User: Which surface of the target, a HIT domain-containing protein, does this 79-residue minibinder cover?

Target: MSLISQRVELARQGANDKVICRMASGWAVMGDVQFLEGYCLLLPDPVVASLNDLDAQARATYLLDMARIGDALLEATGALRINYEILGNSEPELHCHIFPRYASEPEGKRRMPVWFYDWKTAPPYVEAEHGPLRQQLARILAGQL

Starting design: YKIIISRRALRKIRRDLNEDDRKEIYEFFEAVAEFFVKKNIKNALLIHNTEFGGYDYDFLINISYDEDEDEFYFRIYIL

The predicted pose of the binder on its target:
């Protein structure tokens, strides 16, 4: 079972501690690291291999849900912008990374894709520190649905 | 690798930005491409919002790899 499928199954069972909320297309979840506070993912449910495996209606819903999470981040944080990334690397199943971007980011990193950061030293998600933001995002997204 | 900027995106960049700022945005595209090639990321879709010359840009960047040509393609659009 892939990492994406495992996280979706845990979300279905109420056992994924990073779940923000259920969206129409899947699960909004906090990222495992929070070097950019508010980093989220949208995990499709059911799990599919790619954006192009979704039919037109499902794909439109998934893309709208991505943007809705971005809107919630802009409301909940001081982020200037939201960056969205779908990567087809060693994790073949569809997931979208959603990154708030801040004026406080280092000058050499601010314009660049987030992969220019050192992910090895990234601060992990910590419920005591990041849970309030997760819950705020959940409230905002519930109000938008 | 090859960077392909859509005609519409290229017109907007040329309309908005002076020579120095255009140099910066093209260097940004090159830096992104070099990084993704170095990391061997063969398939990606980025919606990357950032700022050049006081203008806010929403880039859509499609990364693909042609197995026959052994070549990375970076297709750049402005939303």
């Amino acid at each position: 079972m892939s990492l994406i499928s495992q996280r979706v199954e845990l979300a279905r069972q109420g056992a994924n501690d990073k779940v923000i909320c259920r969206m129409a297309s899947g699960w909004a979840v906090m990222g495992d690291v929070q070097f950019l506070e508010g980093y989220c993912l949208l995990l499709p449910d059911p799990v599919v291999a790619s954006l192009n495996d979704l039919d037109a209606q499902a794909r439109a819903t998934y893309l709208l849900d991505m943007a809705r999470i971005g809107d919630a981040l802009l409301e909940a944080t001081g982020a200037l912008r939201i960056n969205y990334e779908i990567l087809g690397n060693s994790e073949p199943e569809l997931h979208c990374h959603i990154f708030p971007r801040y004026a406080s980011e280092p000058e050499g990193k601010r314009r660049m894709p987030v992969w220019f950061y050192d992910w090895k030293t990234a601060p992990p998600y910590v419920e005591a520190e990041h849970g309030p933001l997760r819950q705020q995002l959940a409230r905002i997204l519930a109000g938008q649905l | 690798y090859k960077i392909i900027i859509s005609r519409r995106a290229l017109r907007k960049i040329r309309r908005d930005l002076n020579e120095d700022d255009r140099k910066e945005i093209y260097e940004f595209f090159e830096a992104v491409a070099e990084f993704f090639v170095k990391k061997n990321i063969k398939n990606a879709l980025l919606i990357h919002n950032t700022e050049f010359g006081g203008y806010d840009y929403d880039f859509l960047i499609n990364i693909s790899y042609d197995e026959d040509e052994d070549e990375f393609y970076f297709r750049i659009y402005i939303l």

Advisor: It covers the target's strand from Arg81 to Leu87, the loop just beyond, and a neighbouring patch from Arg111 to Phe116. The binder's second strand pairs with that target strand, while its second helix lies against the largely hydrophobic patch. All structures and outcomes here come from a structure prediction model, so real binding may differ.

User: What happens if binder Ile47 goes to Asn?

Advisor: Ile47, in the second strand, pairs its backbone with target Tyr84 and rests against that residue. The mutant ranks far lower than the starting design, and the model cannot place it reliably. A small polar side chain probably gives up hydrophobic packing that supports the strand pairing.

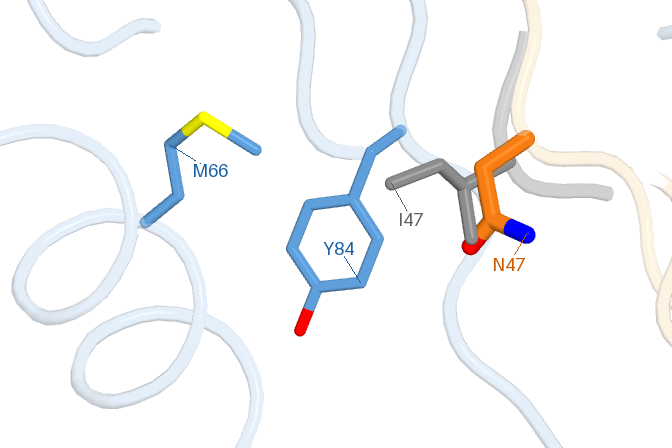
Ile47 to Asn, with the old side chain in gray, the new one in orange, and target Met66 and Tyr84 in blue. The close-ups each come from a single predicted structure, whose polar contacts are dashed; some don't hold up in repeat predictions, and the text doesn't count them.

User: How about Ala31 to Glu, Asn49 to Glu and Thr50 to Asp together?

Advisor: Ala31, in the second helix, grazes target Met112 and Phe116. On the strand, Asn49 hydrogen-bonds to target Arg81, and Thr50 brushes the nearby arginines. Predicted affinity falls sharply, with no dependable binding arrangement. Acids might seem suited to arginines, but burying charge could cost more than it returns. No single substitution can be blamed.

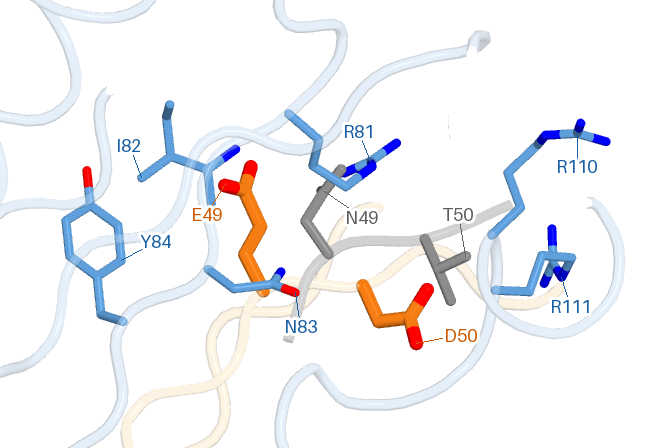
Asn49 to Glu and Thr50 to Asp, near target Arg81, Asn83, Arg110 and Arg111.

User: And Leu46 to Arg?

Advisor: This strand leucine sits against target Glu85 and Pro113. The mutant ranks far below the starting design, and its position on the target is uncertain. Despite the nearby glutamate, the site seems to prefer a compact hydrophobic side chain.

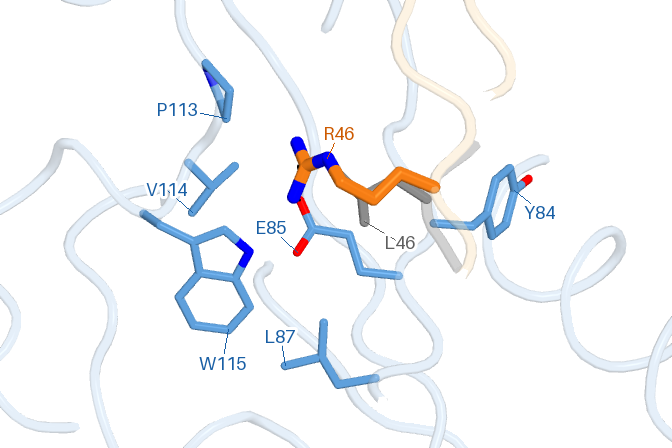
Leu46 to Arg, among target Glu85, Leu87, Pro113 and Trp115.

User: What about Phe28 to Trp, Phe35 to Ile and Lys42 to Met?

Advisor: From the second helix, Phe28 touches target Met112, and Phe35 touches target Trp115 and Phe116. Lys42, in a loop, has no lasting contact. Predicted affinity rises, and this mutant becomes the working design.

Trp28 and Ile35 keep those partners, and Trp28 adds a hydrogen bond to the backbone of target Arg111, which phenylalanine's ring cannot offer. The Met42 backbone bonds to target Asn89. Elsewhere, binder Ile41 meets target Trp115, and binder Glu51 gains a salt bridge to Arg111. Any of these could contribute.

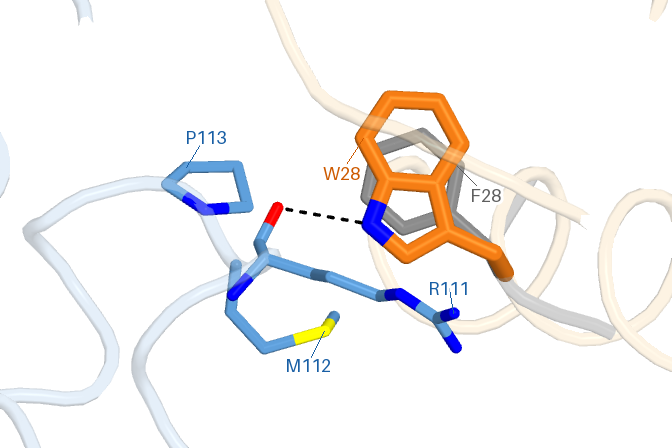
Phe28 to Trp, beside target Arg111, Met112 and Pro113.

User: What do Glu24 to Gln, Leu46 to Phe and Asn49 to Tyr do?

Advisor: Glu24, in the second helix, forms a salt bridge with target Arg111, while Leu46 and Asn49 contact target Glu85 and Arg81, respectively. The mutant ranks far lower than the working design and yields no trustworthy complex. The lost charge or crowding by either ring could be responsible.

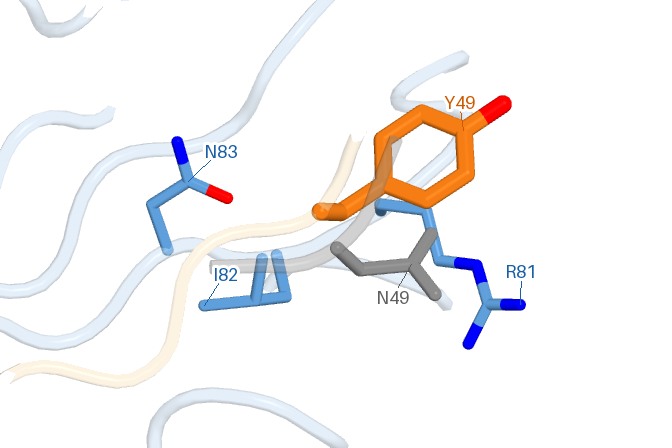
Asn49 to Tyr, beside target Arg81, Ile82 and Asn83.

User: And Asn40 to Asp?

Advisor: This loop residue only skims target Asn89. Predicted affinity is about unchanged, so the working design keeps Asn40. The backbones of binder Asp40 and Asn43 gain hydrogen bonds to Asn89, apparently with little benefit.

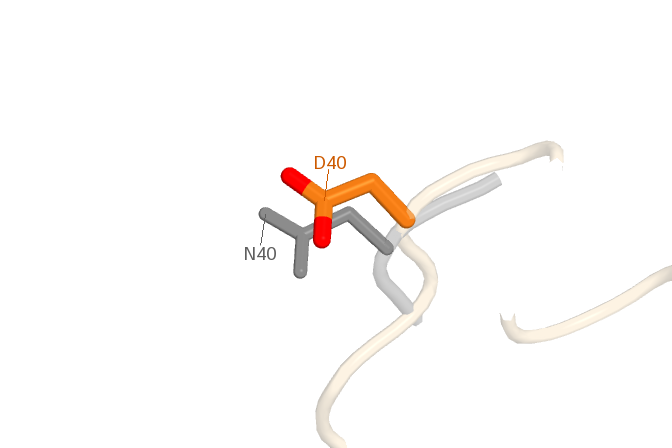
Asn40 to Asp, with no target residue close enough to draw.

User: How do Arg14 to Tyr, Trp28 to Phe and Glu51 to Asp fare?

Advisor: Arg14, in the first helix, has no regular target partner. Trp28 contacts target Arg111 and Met112, and Glu51, on the strand, touches target Arg81 and bridges to Arg111. The mutant ranks about level and is not carried forward.

Tyr14 stays unengaged, Phe28 loses the hydrogen bond, and Asp51 moves its salt bridge to Arg81. Binder Ala31 and His48 gain contact with Met112. Gains may offset losses, or the tryptophan's bond may matter little.

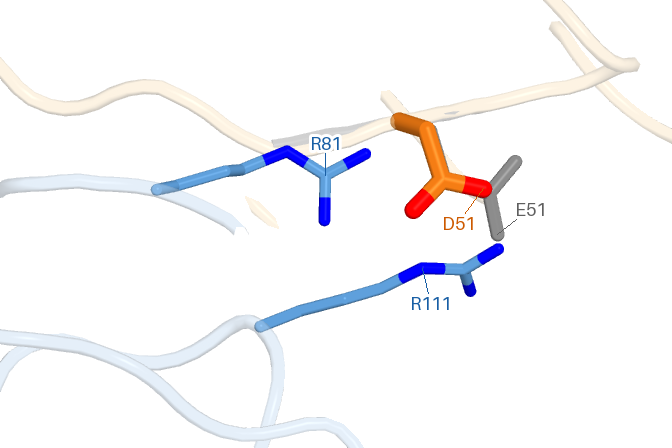
Glu51 to Asp, with target Arg81 and Arg111.

User: What follows from Ala31 to Phe?

Advisor: The alanine lies just within reach of target Met112 and Phe116. Predicted affinity falls steeply. The new ring packs against both, but binder Ile35 and Ile41 lose target Trp115, and binder Phe36 loses target Pro113. The added bulk probably props the helix away from the hydrophobic patch.

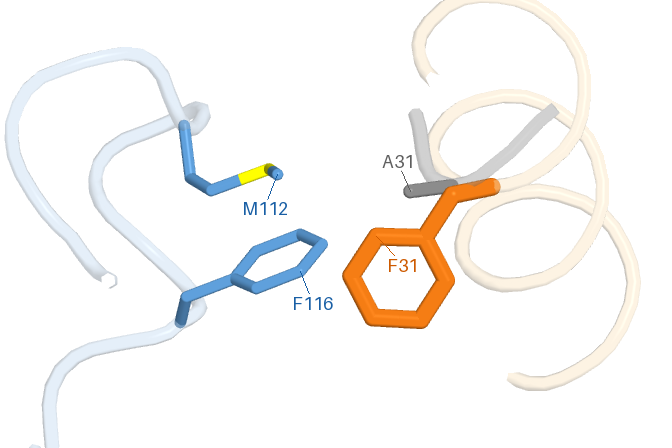
Ala31 to Phe, next to target Met112 and Phe116.

User: What about Leu46 to Tyr?

Advisor: Leu46 rests against target Glu85 in the working design. With tyrosine, the design ranks far lower and has no reliable placement. Like arginine, tyrosine may be too large or too polar for this space.

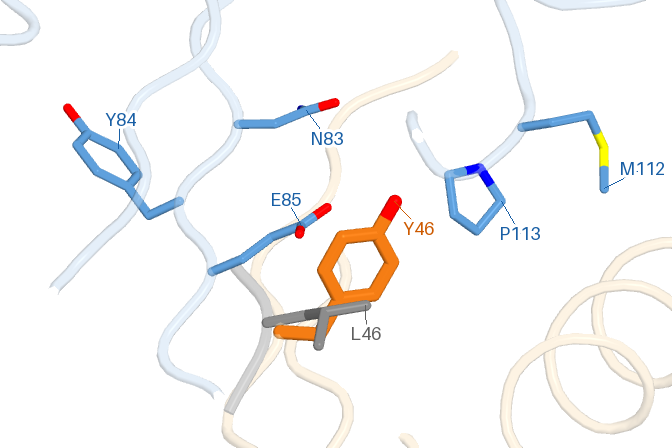
Leu46 to Tyr, near target Asn83, Glu85, Met112 and Pro113.

User: And Ile47 to Leu?

Advisor: Ile47 supplies backbone pairing and packing at target Tyr84. Predicted affinity holds about steady, and isoleucine stays. Leucine preserves both interactions, which, set against the asparagine result, suggests that hydrophobic character matters more here than exact branching.

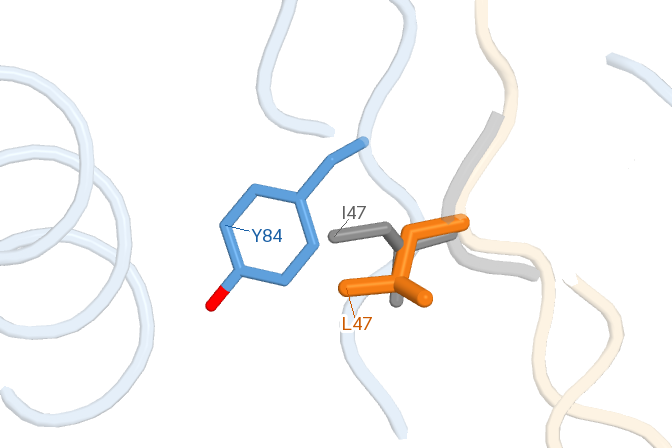
Ile47 to Leu, beside target Tyr84.

User: How does Leu46 to Ile compare?

Advisor: The leucine's partner is again target Glu85. This mutant ranks about the same as the working design, which keeps Leu46. Isoleucine also lies against Glu85, so an aliphatic side chain of equal size appears to fit.

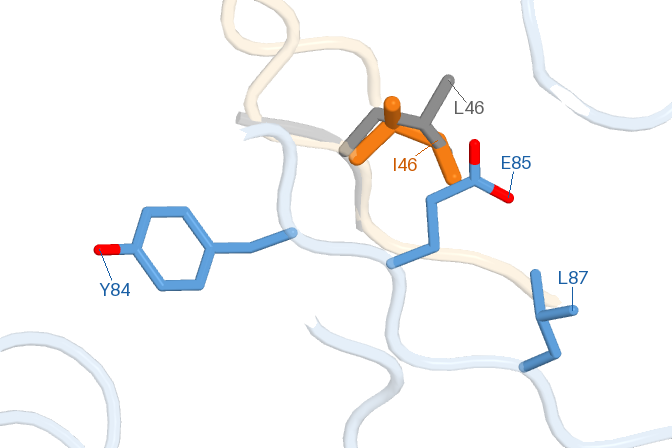
Leu46 to Ile, with target Tyr84, Glu85 and Leu87.

User: What does Asp58 to Trp do?

Advisor: Asp58, on the binder's third strand, makes no consistent target contact. The mutant ranks higher and becomes the working design. Trp58 reaches target Tyr84, and the backbone of binder Asn43 bonds to target Asn89. The large ring may extend the packing beside the paired strands, though removing the charge could also help.

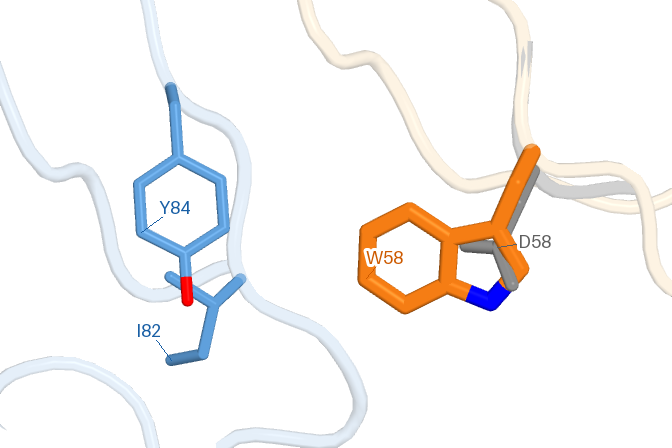
Asp58 to Trp, near target Ile82 and Tyr84.

User: And Val32 to Ile, Leu45 to Phe and Leu46 to Phe?

Advisor: Val32, in the second helix, touches target Pro113. Leu45 pairs its backbone with target Ile86, and Leu46 meets target Glu85. There is a large fall in predicted affinity, and the model finds no convincing complex. That fits the poor showing of other large residues at binder position 46, but the accompanying substitutions may share the blame.

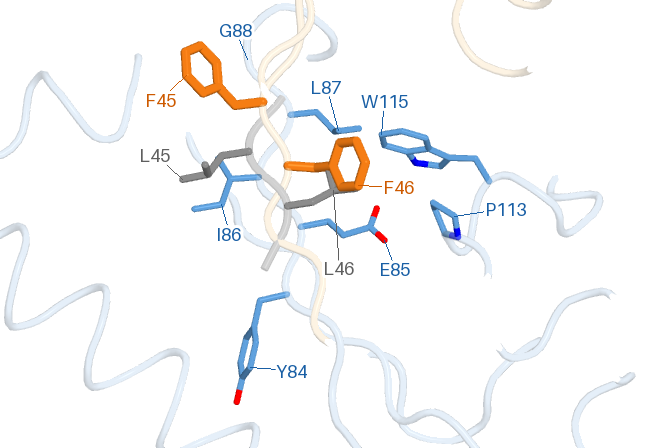
Leu45 to Phe and Leu46 to Phe, among target Glu85, Ile86, Leu87, Pro113 and Trp115.

User: What happens with Thr50 to Gln?

Advisor: Thr50 makes only glancing contact with target Arg81 and Arg111. The mutant ranks far lower. Gln50 packs against Arg111, but binder His48 loses its hydrogen bond to that residue's backbone, and binder Asn49 loses its backbone bond to target Asn83. Replacing a short, strand-favoring side chain with a longer one probably shifts this stretch.

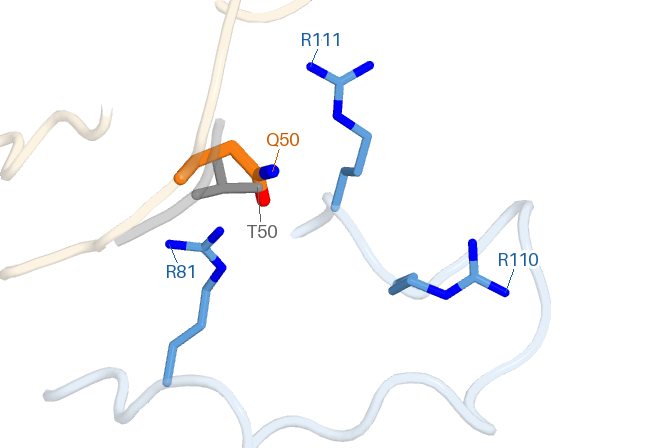
Thr50 to Gln, near target Arg81, Arg110 and Arg111.

User: How about Asn40 to Thr?

Advisor: In the current working design, the Asn40 backbone hydrogen-bonds to target Asn89. Predicted affinity hardly moves, and asparagine stays. Threonine keeps that bond, which presumably needs no particular side chain. Binder Trp58 loses contact with target Tyr84 at no evident cost.

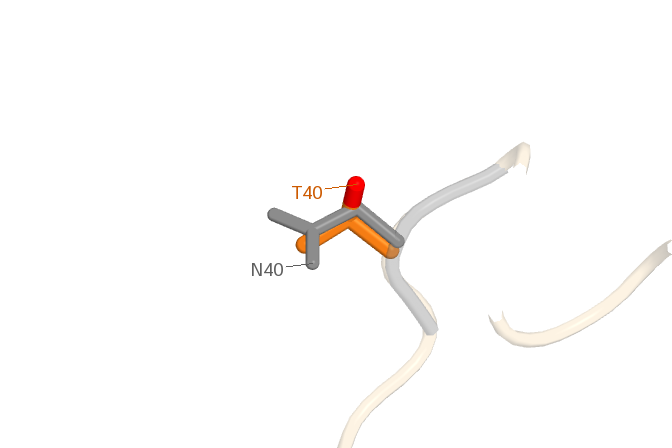
Asn40 to Thr, with no target residue near enough to show.

User: And His48 to Arg?

Advisor: From the second strand, His48 hydrogen-bonds to target Asn83 and the backbone of target Arg111, and also touches target Pro113. Arginine ranks far lower, leaving the binder's placement unresolved. The compact histidine ring likely links the target's strand and loop with a geometry that a long, charged side chain cannot match.

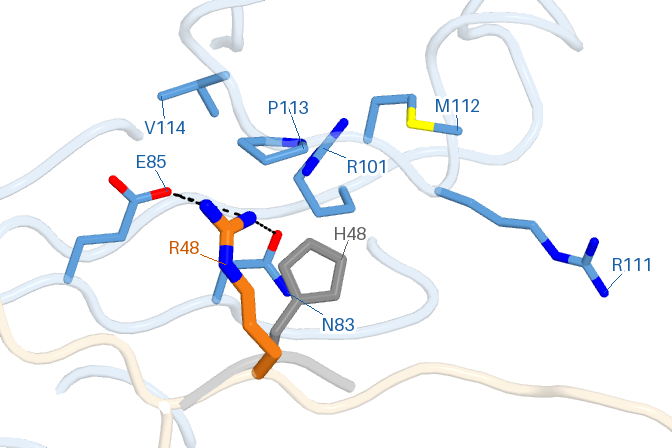
His48 to Arg, among target Asn83, Glu85, Arg101, Arg111 and Pro113.

User: What about Asn49 to Thr?

Advisor: Asn49 touches and hydrogen-bonds to target Arg81, while its backbone bonds to target Asn83. Predicted affinity rises, and Thr49 joins the working design. It keeps the packing and backbone bond but drops the hydrogen bond to Arg81, and binder Trp58 loses target Tyr84. The contacts do not explain the gain, though threonine's preference for strands might.

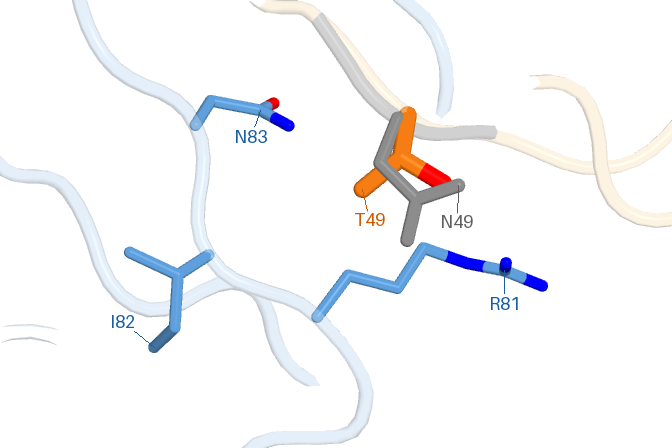
Asn49 to Thr, beside target Arg81, Ile82 and Asn83.

User: Which design ranks highest overall?

Advisor: The one carrying Phe28 to Trp, Phe35 to Ile, Lys42 to Met, Asn49 to Thr and Asp58 to Trp. It ranks far higher than the start, and its interface is confidently predicted.

Final design: YKIIISRRALRKIRRDLNEDDRKEIYEWFEAVAEIFVKKNIMNALLIHTTEFGGYDYWFLINISYDEDEDEFYFRIYIL

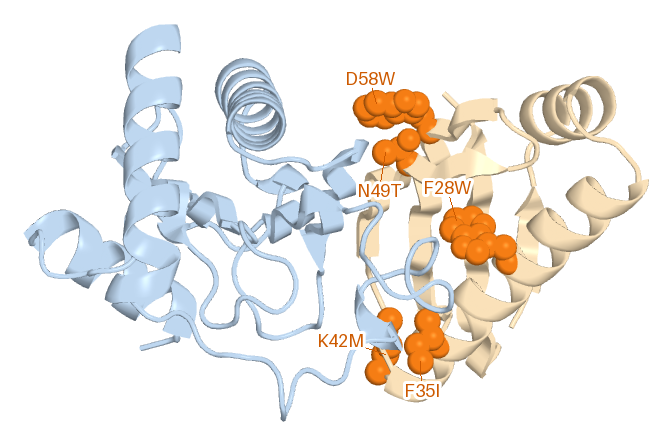
The final complex, with the target in pale blue, the binder in pale orange, and side chains that differ from the start as orange spheres.

User: So what does this target want from a binder?

Advisor: The predictions favor backbone pairing from binder positions 43, 45 and 47 to target Gly88, Ile86 and Tyr84. Along that binder strand, they favor leucine or isoleucine at 46 and 47, histidine at 48, and threonine at 49 and 50. Tryptophan is preferred to aspartate at 58, although its contact with the target does not persist.

They also favor a hydrophobic helix face, here Trp28, Val32, Ile35 and Phe36 around a small Ala31, covering target Met112, Pro113, Trp115 and Phe116. Nearby, binder Glu24 and Glu51 pair with target Arg111, and binder Asp56 with target Arg81.

The predictions argue against large side chains at binder positions 31 and 46, asparagine at 47, arginine at 48 and glutamine at 50. A new contact appears to be a poor trade when it disturbs the strand's hydrogen bonds or the helix's packing.